# Shaping a nanobody against a YlxR domain-containing protein

The surface this nanobody covers combines helices, strands and loops, with nonpolar side chains lying among charged ones. It belongs to the YlxR domain-containing protein of Luteimicrobium subarcticum.

Target sequence: MSYAPHESAPRTGSSGLPTSDDRRSQGPVGPAGPVRTCIGCRERVPRSDLVRLVVRQDGAPALVVDAACRMPGRGAWLHPRVRCLELAERRHAFTRALRHSGPLDTDDVRRFVAEHQE

Starting nanobody: QVQLQESGGGLVQAGGSLRLSCAASGGTFSYFTMGWFRQAPGKEREFVAASTGSGRSTYYADSVRGRFTISRDNAKNTVYLEMNSLKPEDTAVYYCAAISLFTSRVPRPSEYDFWGQGTQVTVSS

Predicted structure:
């Protein structure tokens, strides 16, 4: 309901929800689907309310938005709103959760959040 | 898990108009950058248009700029391609695609992970 629109007729077998790419967000699966914790506000909400963030290492390390949940590696989940981004940045939550030390380019996440603000 | 289904293709005379639709399921549609590609027989698939999740940023290939308009209705989980002033050169199978990463530039074809089955557009002279 809060997450999934109707499925069209897919050609392929589905590889269900991958559990290997988000061990911290492996919360219980309820009737509305899996829940995740927003790394900013710390609320547990349906995954469909959040966007997945991962570190991309090709070139300067960057925090990128993985809207399709297809990138390998450790992920974090965020409400796409400024308050949650600012809370996560202030707490250095991305470096801790994604196990990345050093500078991290966040421009793509900021632009994504700005596009989804009213 | 994202699934895409195109519709609205068909035969149209040069100078005519056609609107393609692409219904999406899986994921949160408003987070996806959506794109349209086309492939004519014997040619490589080429970029046509893209729209970021909010619809605030749109991108067009030079060959369609001013004639085609991409739009989306996030309440219906659908992206559209309005095609006007059609030319025989626009004849192709048109594919809807969704990108796995957010980007504020014209996405490369290799960045799209989800593809529809395609819908044929034929423009007769």
């Amino acid at each position: 309901m809060s997450y999934a629109p109707h499925e069209s007729a897919p050609r392929t077998g589905s590889s269900g929800l991958p559990t290997s790419d988000d061990r911290r967000s492996q919360g219980p699966v309820g009737p509305a689907g899996p829940v995740r914790t927003c790394i900013g506000c710390r609320e547990r909400v349906p995954r469909s309310d959040l966007v997945r963030l991962v570190v991309r290492q090709d070139g300067a390390p960057a925090l990128v938005v993985d809207a399709a949940c297809r990138m390998p590696g450790r992920g974090a989940w965020l409400h796409p709103r400024v308050r949650c981004l600012e809370l996560a940045e202030r707490r250095h939550a991305f470096t801790r959760a994604l196990r990345h030390s050093g500078p991290l380019d966040t421009d793509d996440v900021r632009r994504f959040v700005a596009e989804h603000q009213e | 898990q994202v699934q895409l289904q195109e519709s609205g293709g068909g035969l149209v005379q040069a100078g005519g108009s056609l609107r393609l639709s692409c219904a999406a399921s899986g994921g949160t549609f408003s987070y996806f950058t959506m794109g349209w590609f086309r492939q004519a027989p014997g040619k490589e698939r080429e970029f046509v248009a893209a729209s970021t999740g909010s619809g605030r940023s749109t991108y067009y290939a030079d060959s369609v700029r001013g004639r085609f308009t991409i739009s989306r209705d996030n309440a219906k989980n659908t992206v559209y391609l309005e095609m006007n002033s059609l030319k025989p050169e626009d004849t192709a199978v048109y594919y809807c695609a969704a990108i796995s990463l957010f980007t504020s530039r014209v996405p490369r074809p290799s960045e799209y992970d989800f593809w529809g089955q395609g819908t044929q557009v034929t423009v007769s002279s």

Every structure and binding outcome here is computed, not measured. Residues are numbered sequentially along each chain, without an antibody numbering scheme. CDR1, CDR2 and CDR3 are the nanobody's binding loops, and each trial modifies the best design so far.

## Trial 1: p.Ser54Phe

Problem: What happens when a small CDR2 serine becomes an aromatic residue?

Solution: With p.Ser54Phe, predicted binding is weaker. Neither the starting design nor the variant can be placed reliably on the target, so contacts cannot explain the difference. Ser54 stays.

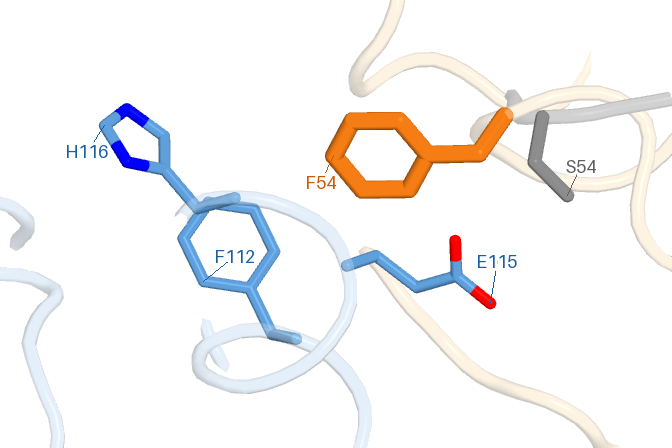
The p.Ser54Phe change, old side chain gray and new orange, with target Phe112, Glu115 and His116 in blue. Throughout, dashed lines are the polar contacts of just the one model drawn; the text counts only contacts that most of the models share.

## Trial 2: p.Phe102Tyr

Problem: Does adding a hydroxyl to this CDR3 ring matter?

Solution: The p.Phe102Tyr change is expected to enhance affinity and is kept. A well-defined binding position now emerges. Tyr102 forms a backbone-to-backbone hydrogen bond with target Val65 and rests against target Val65, Asp108, Arg111 and Phe112. It also hydrogen-bonds to target Glu115, which may help orient the loop.

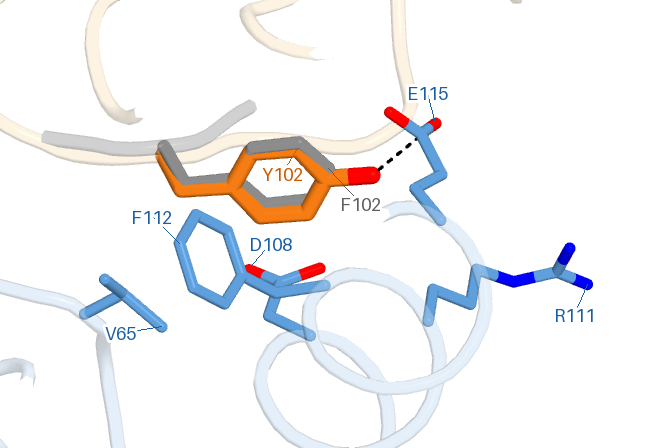
The p.Phe102Tyr change with target Val65, Asp108, Arg111, Phe112 and Glu115.

## Trial 3: p.Thr52Ala

Problem: What follows from trimming a CDR2 threonine to alanine?

Solution: The p.Thr52Ala change is predicted to destabilize the complex greatly. Thr52 lies against target Glu115 and hydrogen-bonds to it. Alanine has no hydroxyl to offer a carboxylate, which may be why the variant's placement becomes uncertain. Thr52 stays.

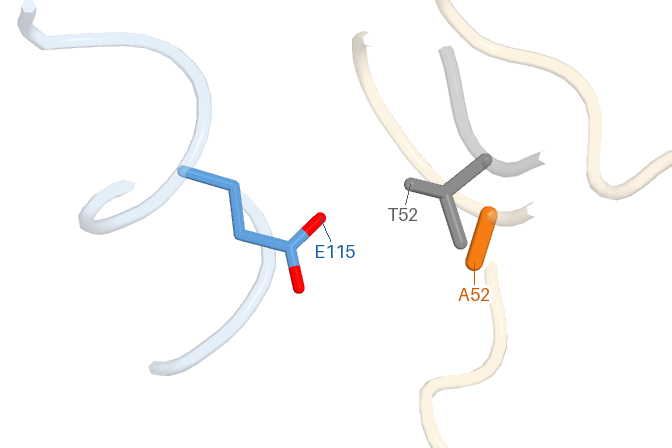
The p.Thr52Ala change with target Glu115.

## Trial 4: p.Thr28Tyr/p.Phe32Trp

Problem: How does CDR1 respond to two larger side chains?

Solution: Predicted binding is much weaker with p.Thr28Tyr/p.Phe32Trp, and both are dropped. Thr28 only grazes target Ser48, while Phe32 covers target Ala67 and Ala68. The variant has no dependable placement. Crowding is plausible, but neither change can be blamed alone.

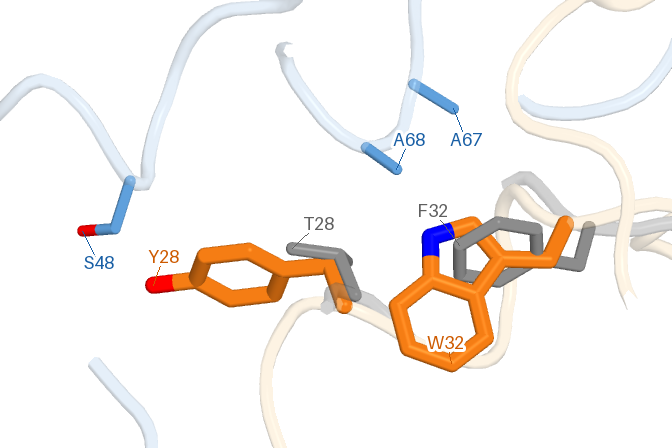
The p.Thr28Tyr/p.Phe32Trp changes with target Ser48, Ala67 and Ala68.

## Trial 5: p.Ser54Pro

Problem: How does proline compare with serine in CDR2?

Solution: The p.Ser54Pro change is expected to reduce affinity sharply. Ser54 now touches and hydrogen-bonds to target Glu115, whereas the variant finds no clear binding position. Proline lacks both the hydroxyl and the backbone NH, and it restricts the loop's shape; any of these could matter. Serine remains.

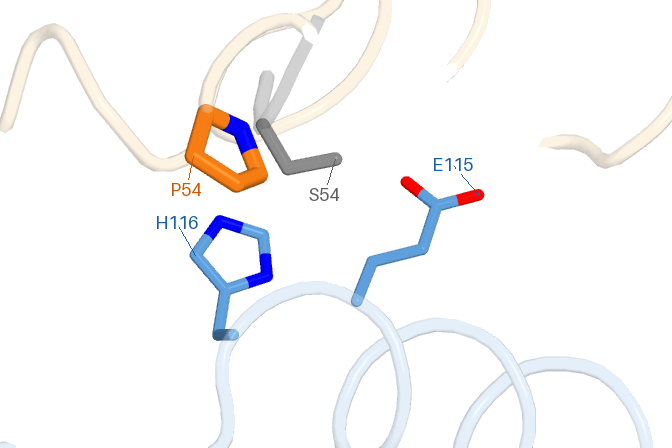
The p.Ser54Pro change with target Glu115 and His116.

## Trial 6: p.Tyr31Asn

Problem: What if a CDR1 ring becomes a small amide?

Solution: With p.Tyr31Asn, predicted binding is far weaker, so the change is discarded. Tyr31 nestles among target Leu50, Val51, Pro80, Phe112 and His116. Asparagine is probably too short and polar for this largely hydrophobic patch, and the modelled arrangement becomes unreliable.

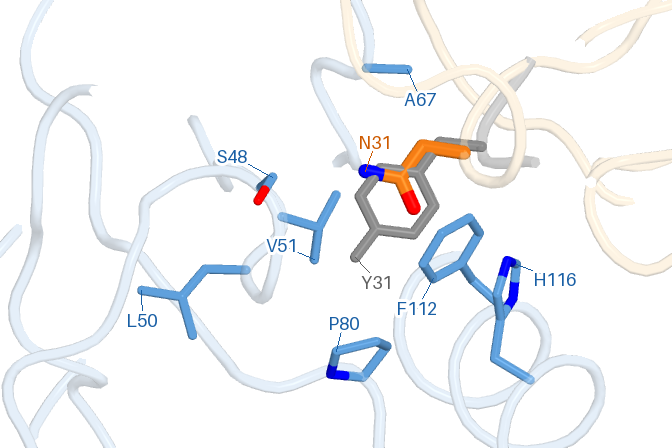
The p.Tyr31Asn change with target Leu50, Val51, Pro80, Phe112 and His116.

## Trial 7: p.Ser104Glu

Problem: What does a negative charge do at this CDR3 position?

Solution: The p.Ser104Glu change is predicted to destabilize the complex severely. Ser104 sits against target Arg111, so a salt bridge might seem likely, yet the variant cannot be positioned with confidence. Repulsion from nearby target Asp108, or glutamate's extra length, may be responsible. Ser104 stays.

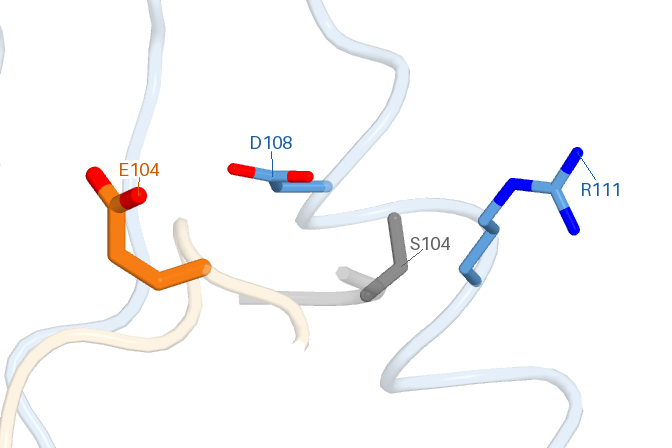
The p.Ser104Glu change with target Asp108 and Arg111.

## Trial 8: p.Tyr31Phe

Problem: What if CDR1 position 31 keeps its ring without the hydroxyl?

Solution: Predicted binding is much stronger with p.Tyr31Phe, which is carried forward. Phe31 retains contact with target Leu50, Val51, Pro80 and Phe112, though not His116. Alongside the asparagine result, this suggests that the patch prefers a large, fully nonpolar side chain.

Elsewhere, binder Thr28 gains a hydrogen bond to the backbone of target Ser48. Binder Tyr102 loses its bond to target Glu115, so that bond appears dispensable here.

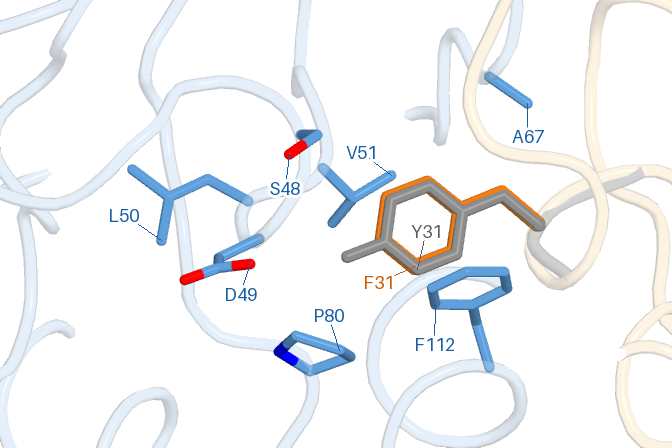
The p.Tyr31Phe change with target Ser48, Leu50, Val51, Pro80 and Phe112.

## Trial 9: p.Glu111Gln

Problem: What comes of neutralizing a CDR3 glutamate?

Solution: The p.Glu111Gln change leaves predicted binding about the same and is not kept. Neither side chain contacts the target consistently, which may explain the indifference. The nanobody shifts and its Ser104 backbone gains a hydrogen bond to target Asp108, without evident net benefit.

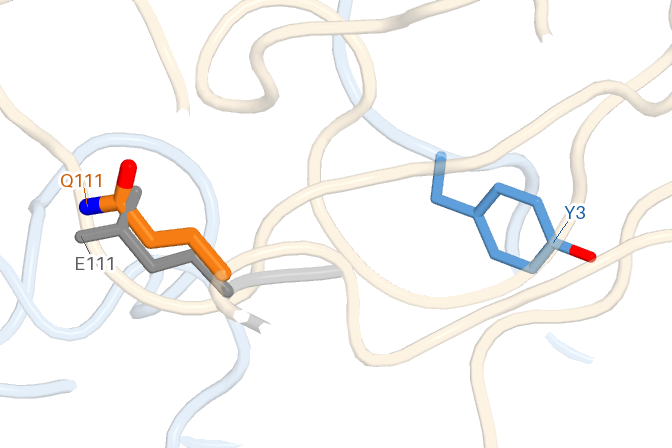
The p.Glu111Gln change with target Tyr3.

## Trial 10: p.Phe114Ile

Problem: How does a branched side chain compare with a ring at the end of CDR3?

Solution: The p.Phe114Ile change is predicted to stabilize the complex and is adopted. Phe114 touches target Ala68, whereas Ile114 lies against target Arg70. The binder's backbone gains hydrogen bonds from Gly53 and Ser54 to target Glu115, and from Ser104 to target Asp108, while binder Arg56 stops packing against Glu115. The benefit may therefore be partly indirect.

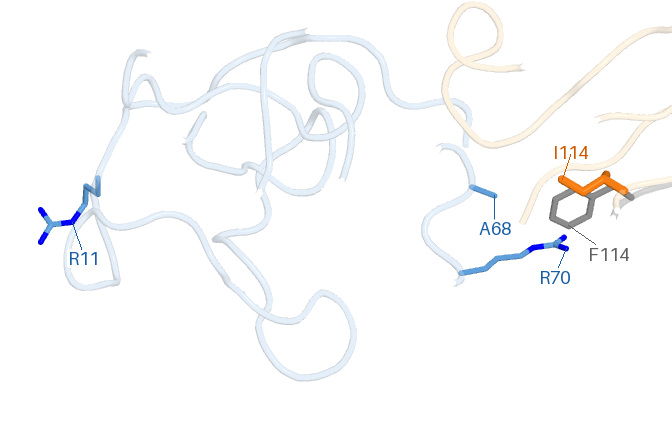
The p.Phe114Ile change with target Arg11, Ala68 and Arg70.

## Trial 11: p.Phe32Arg

Problem: What happens when CDR1 position 32 takes a positive charge?

Solution: With p.Phe32Arg, predicted binding is much weaker, and no trustworthy placement remains. Target Ala67 and Ala68 give Phe32 a small nonpolar surface but offer arginine no opposite charge, a likely mismatch. Phe32 stays.

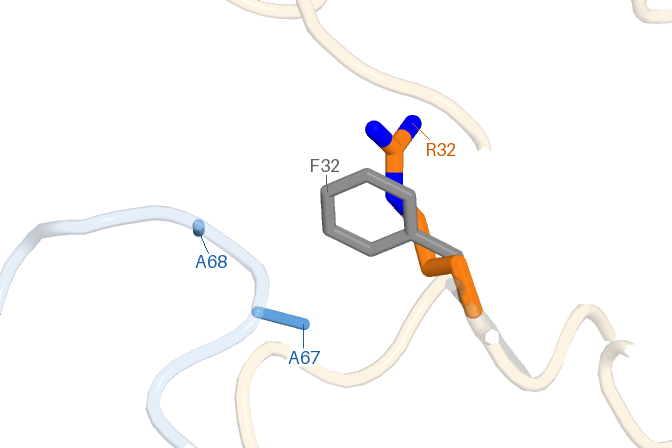
The p.Phe32Arg change with target Ala67 and Ala68.

## Trial 12: p.Phe32Met/p.Thr52His

Problem: How do methionine in CDR1 and histidine in CDR2 fare together?

Solution: The pair p.Phe32Met/p.Thr52His is expected to reduce affinity greatly and is discarded. Met32 still meets target Ala67 and Ala68, and His52 hydrogen-bonds to target Glu115, though without threonine's packing.

The nanobody shifts, bringing its Val2 into contact with target Ala68, and its Phe31 and Ser54 with target His116. Hydrogen bonds from binder Thr28, Ser30 and Gly53 to target Ser48, His116 and Glu115, respectively, disappear. These losses may outweigh the gains, but the two changes' effects cannot be separated.

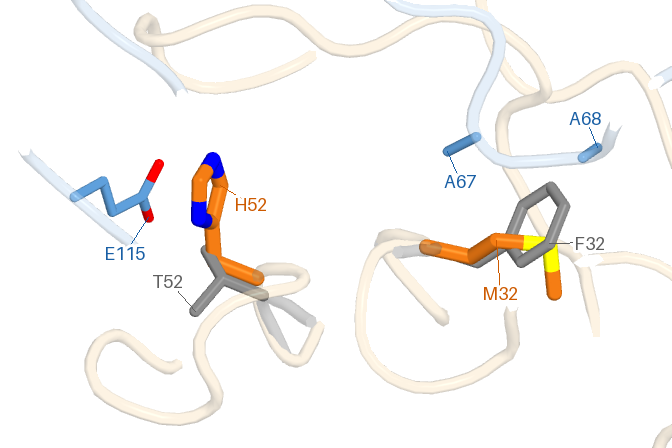
The p.Phe32Met/p.Thr52His changes with target Ala67, Ala68 and Glu115.

## Trial 13: p.Tyr102Arg

Problem: What results from exchanging this CDR3 ring for arginine?

Solution: Predicted binding is far weaker with p.Tyr102Arg, so Tyr102 stays. Arginine preserves the backbone bond to target Val65 and forms a salt bridge with target Glu115, but loses the ring's packing against target Val65, Asp108 and Phe112.

As the nanobody shifts, its Gly53 and Ser54 lose their hydrogen bonds to Glu115, and its Arg105 presses against the similarly charged target Arg111. Another new salt bridge, from binder Asp113 to target Arg70, apparently cannot compensate.

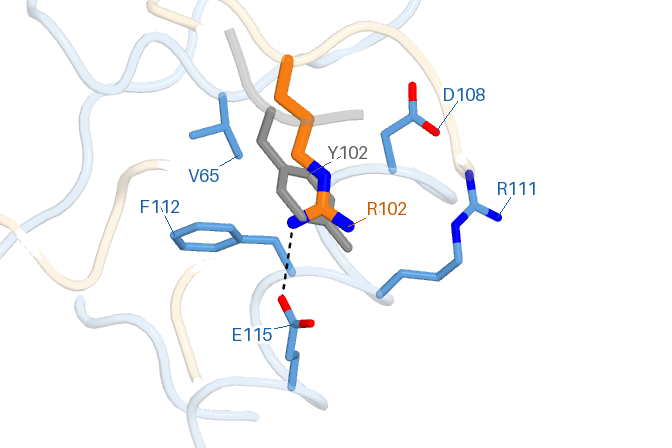
The p.Tyr102Arg change with target Val65, Asp108, Arg111, Phe112 and Glu115.

## Trial 14: p.Ser30Asn

Problem: Does replacing a CDR1 serine with another polar residue matter?

Solution: The p.Ser30Asn change is predicted to destabilize the complex substantially and is dropped. The Ser30 backbone hydrogen-bonds to target His116, which Asn30 merely brushes. Binder Thr28 also loses its bond to target Ser48, suggesting that the larger side chain disturbs how the loop sits.

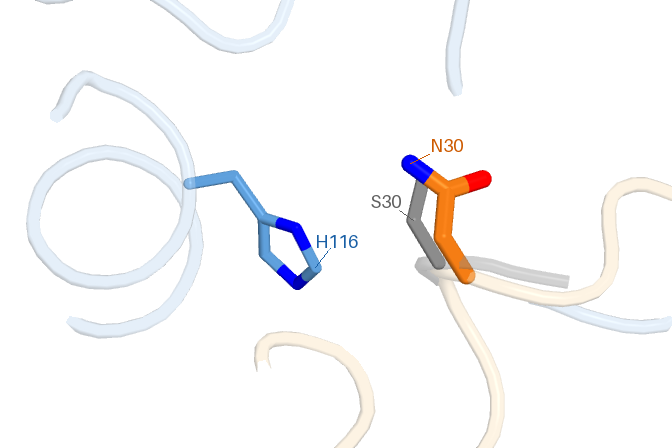
The p.Ser30Asn change with target His116.

## Trial 15: p.Ile99Leu/p.Leu101Ile

Problem: What happens when two CDR3 side chains swap branching patterns?

Solution: Together, p.Ile99Leu/p.Leu101Ile are expected to enhance affinity, and both are kept. Ile99 has no consistent target contact, while Leu99 grazes target Ala67. Ile101 retains leucine's contacts with target Val64 and Met71 but leaves Asp66. The nanobody shifts, and its Arg56 gains a hydrogen bond to the backbone of target Glu115. A better overall fit is plausible, though neither change can be credited alone.

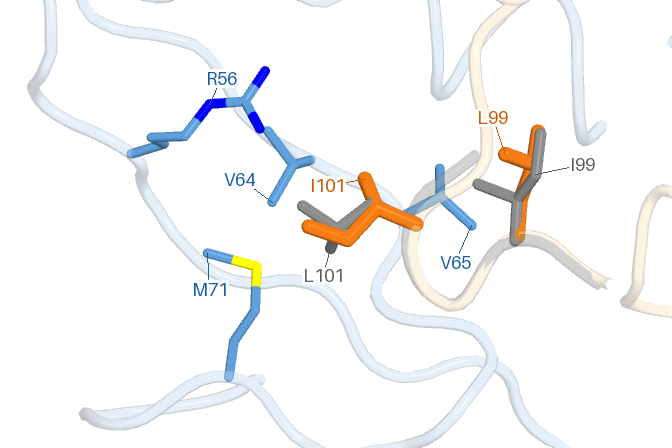
The p.Ile99Leu/p.Leu101Ile changes with target Arg56, Val64, Val65 and Met71.

## What this target wants from a binder

The best design overall carries p.Tyr31Phe/p.Ile99Leu/p.Leu101Ile/p.Phe102Tyr/p.Phe114Ile. Its predicted binding is much stronger than the starting nanobody's, and its interface is modelled with confidence.

Final nanobody: QVQLQESGGGLVQAGGSLRLSCAASGGTFSFFTMGWFRQAPGKEREFVAASTGSGRSTYYADSVRGRFTISRDNAKNTVYLEMNSLKPEDTAVYYCAALSIYTSRVPRPSEYDIWGQGTQVTVSS

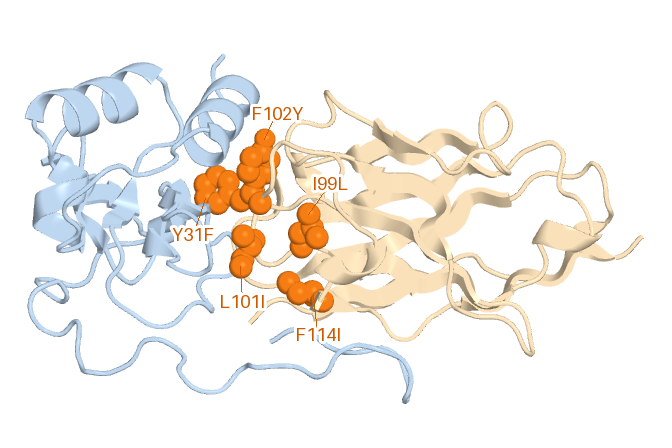
The final complex, target pale blue and binder pale orange, with side chains that differ from the start as orange spheres.

In CDR1, the predictions favor nonpolar rings: Phe31 against target Leu50, Val51, Pro80 and Phe112, and Phe32 over target Ala67 and Ala68. In CDR3, they favor Tyr102 against target Val65 and the neighboring helix, with aliphatic residues at 99, 101 and 114. Binder Ser100 and Tyr102 also bond backbone to backbone with the target, the former with Ala67 and Ala68, the latter with Val65.

Around these contacts, the predictions favor small hydrogen-bonding residues: Thr52, Gly53 and Ser54 at target Glu115, Ser104 at target Asp108, Thr28 at target Ser48, and Ser30 at target His116.

They disfavor replacing the rings at 31, 32 or 102 with the polar or charged residues tried, enlarging the interface serines, or stripping hydroxyls from 52 and 54. In these models, new salt bridges do not make up for lost aromatic packing and hydrogen bonds.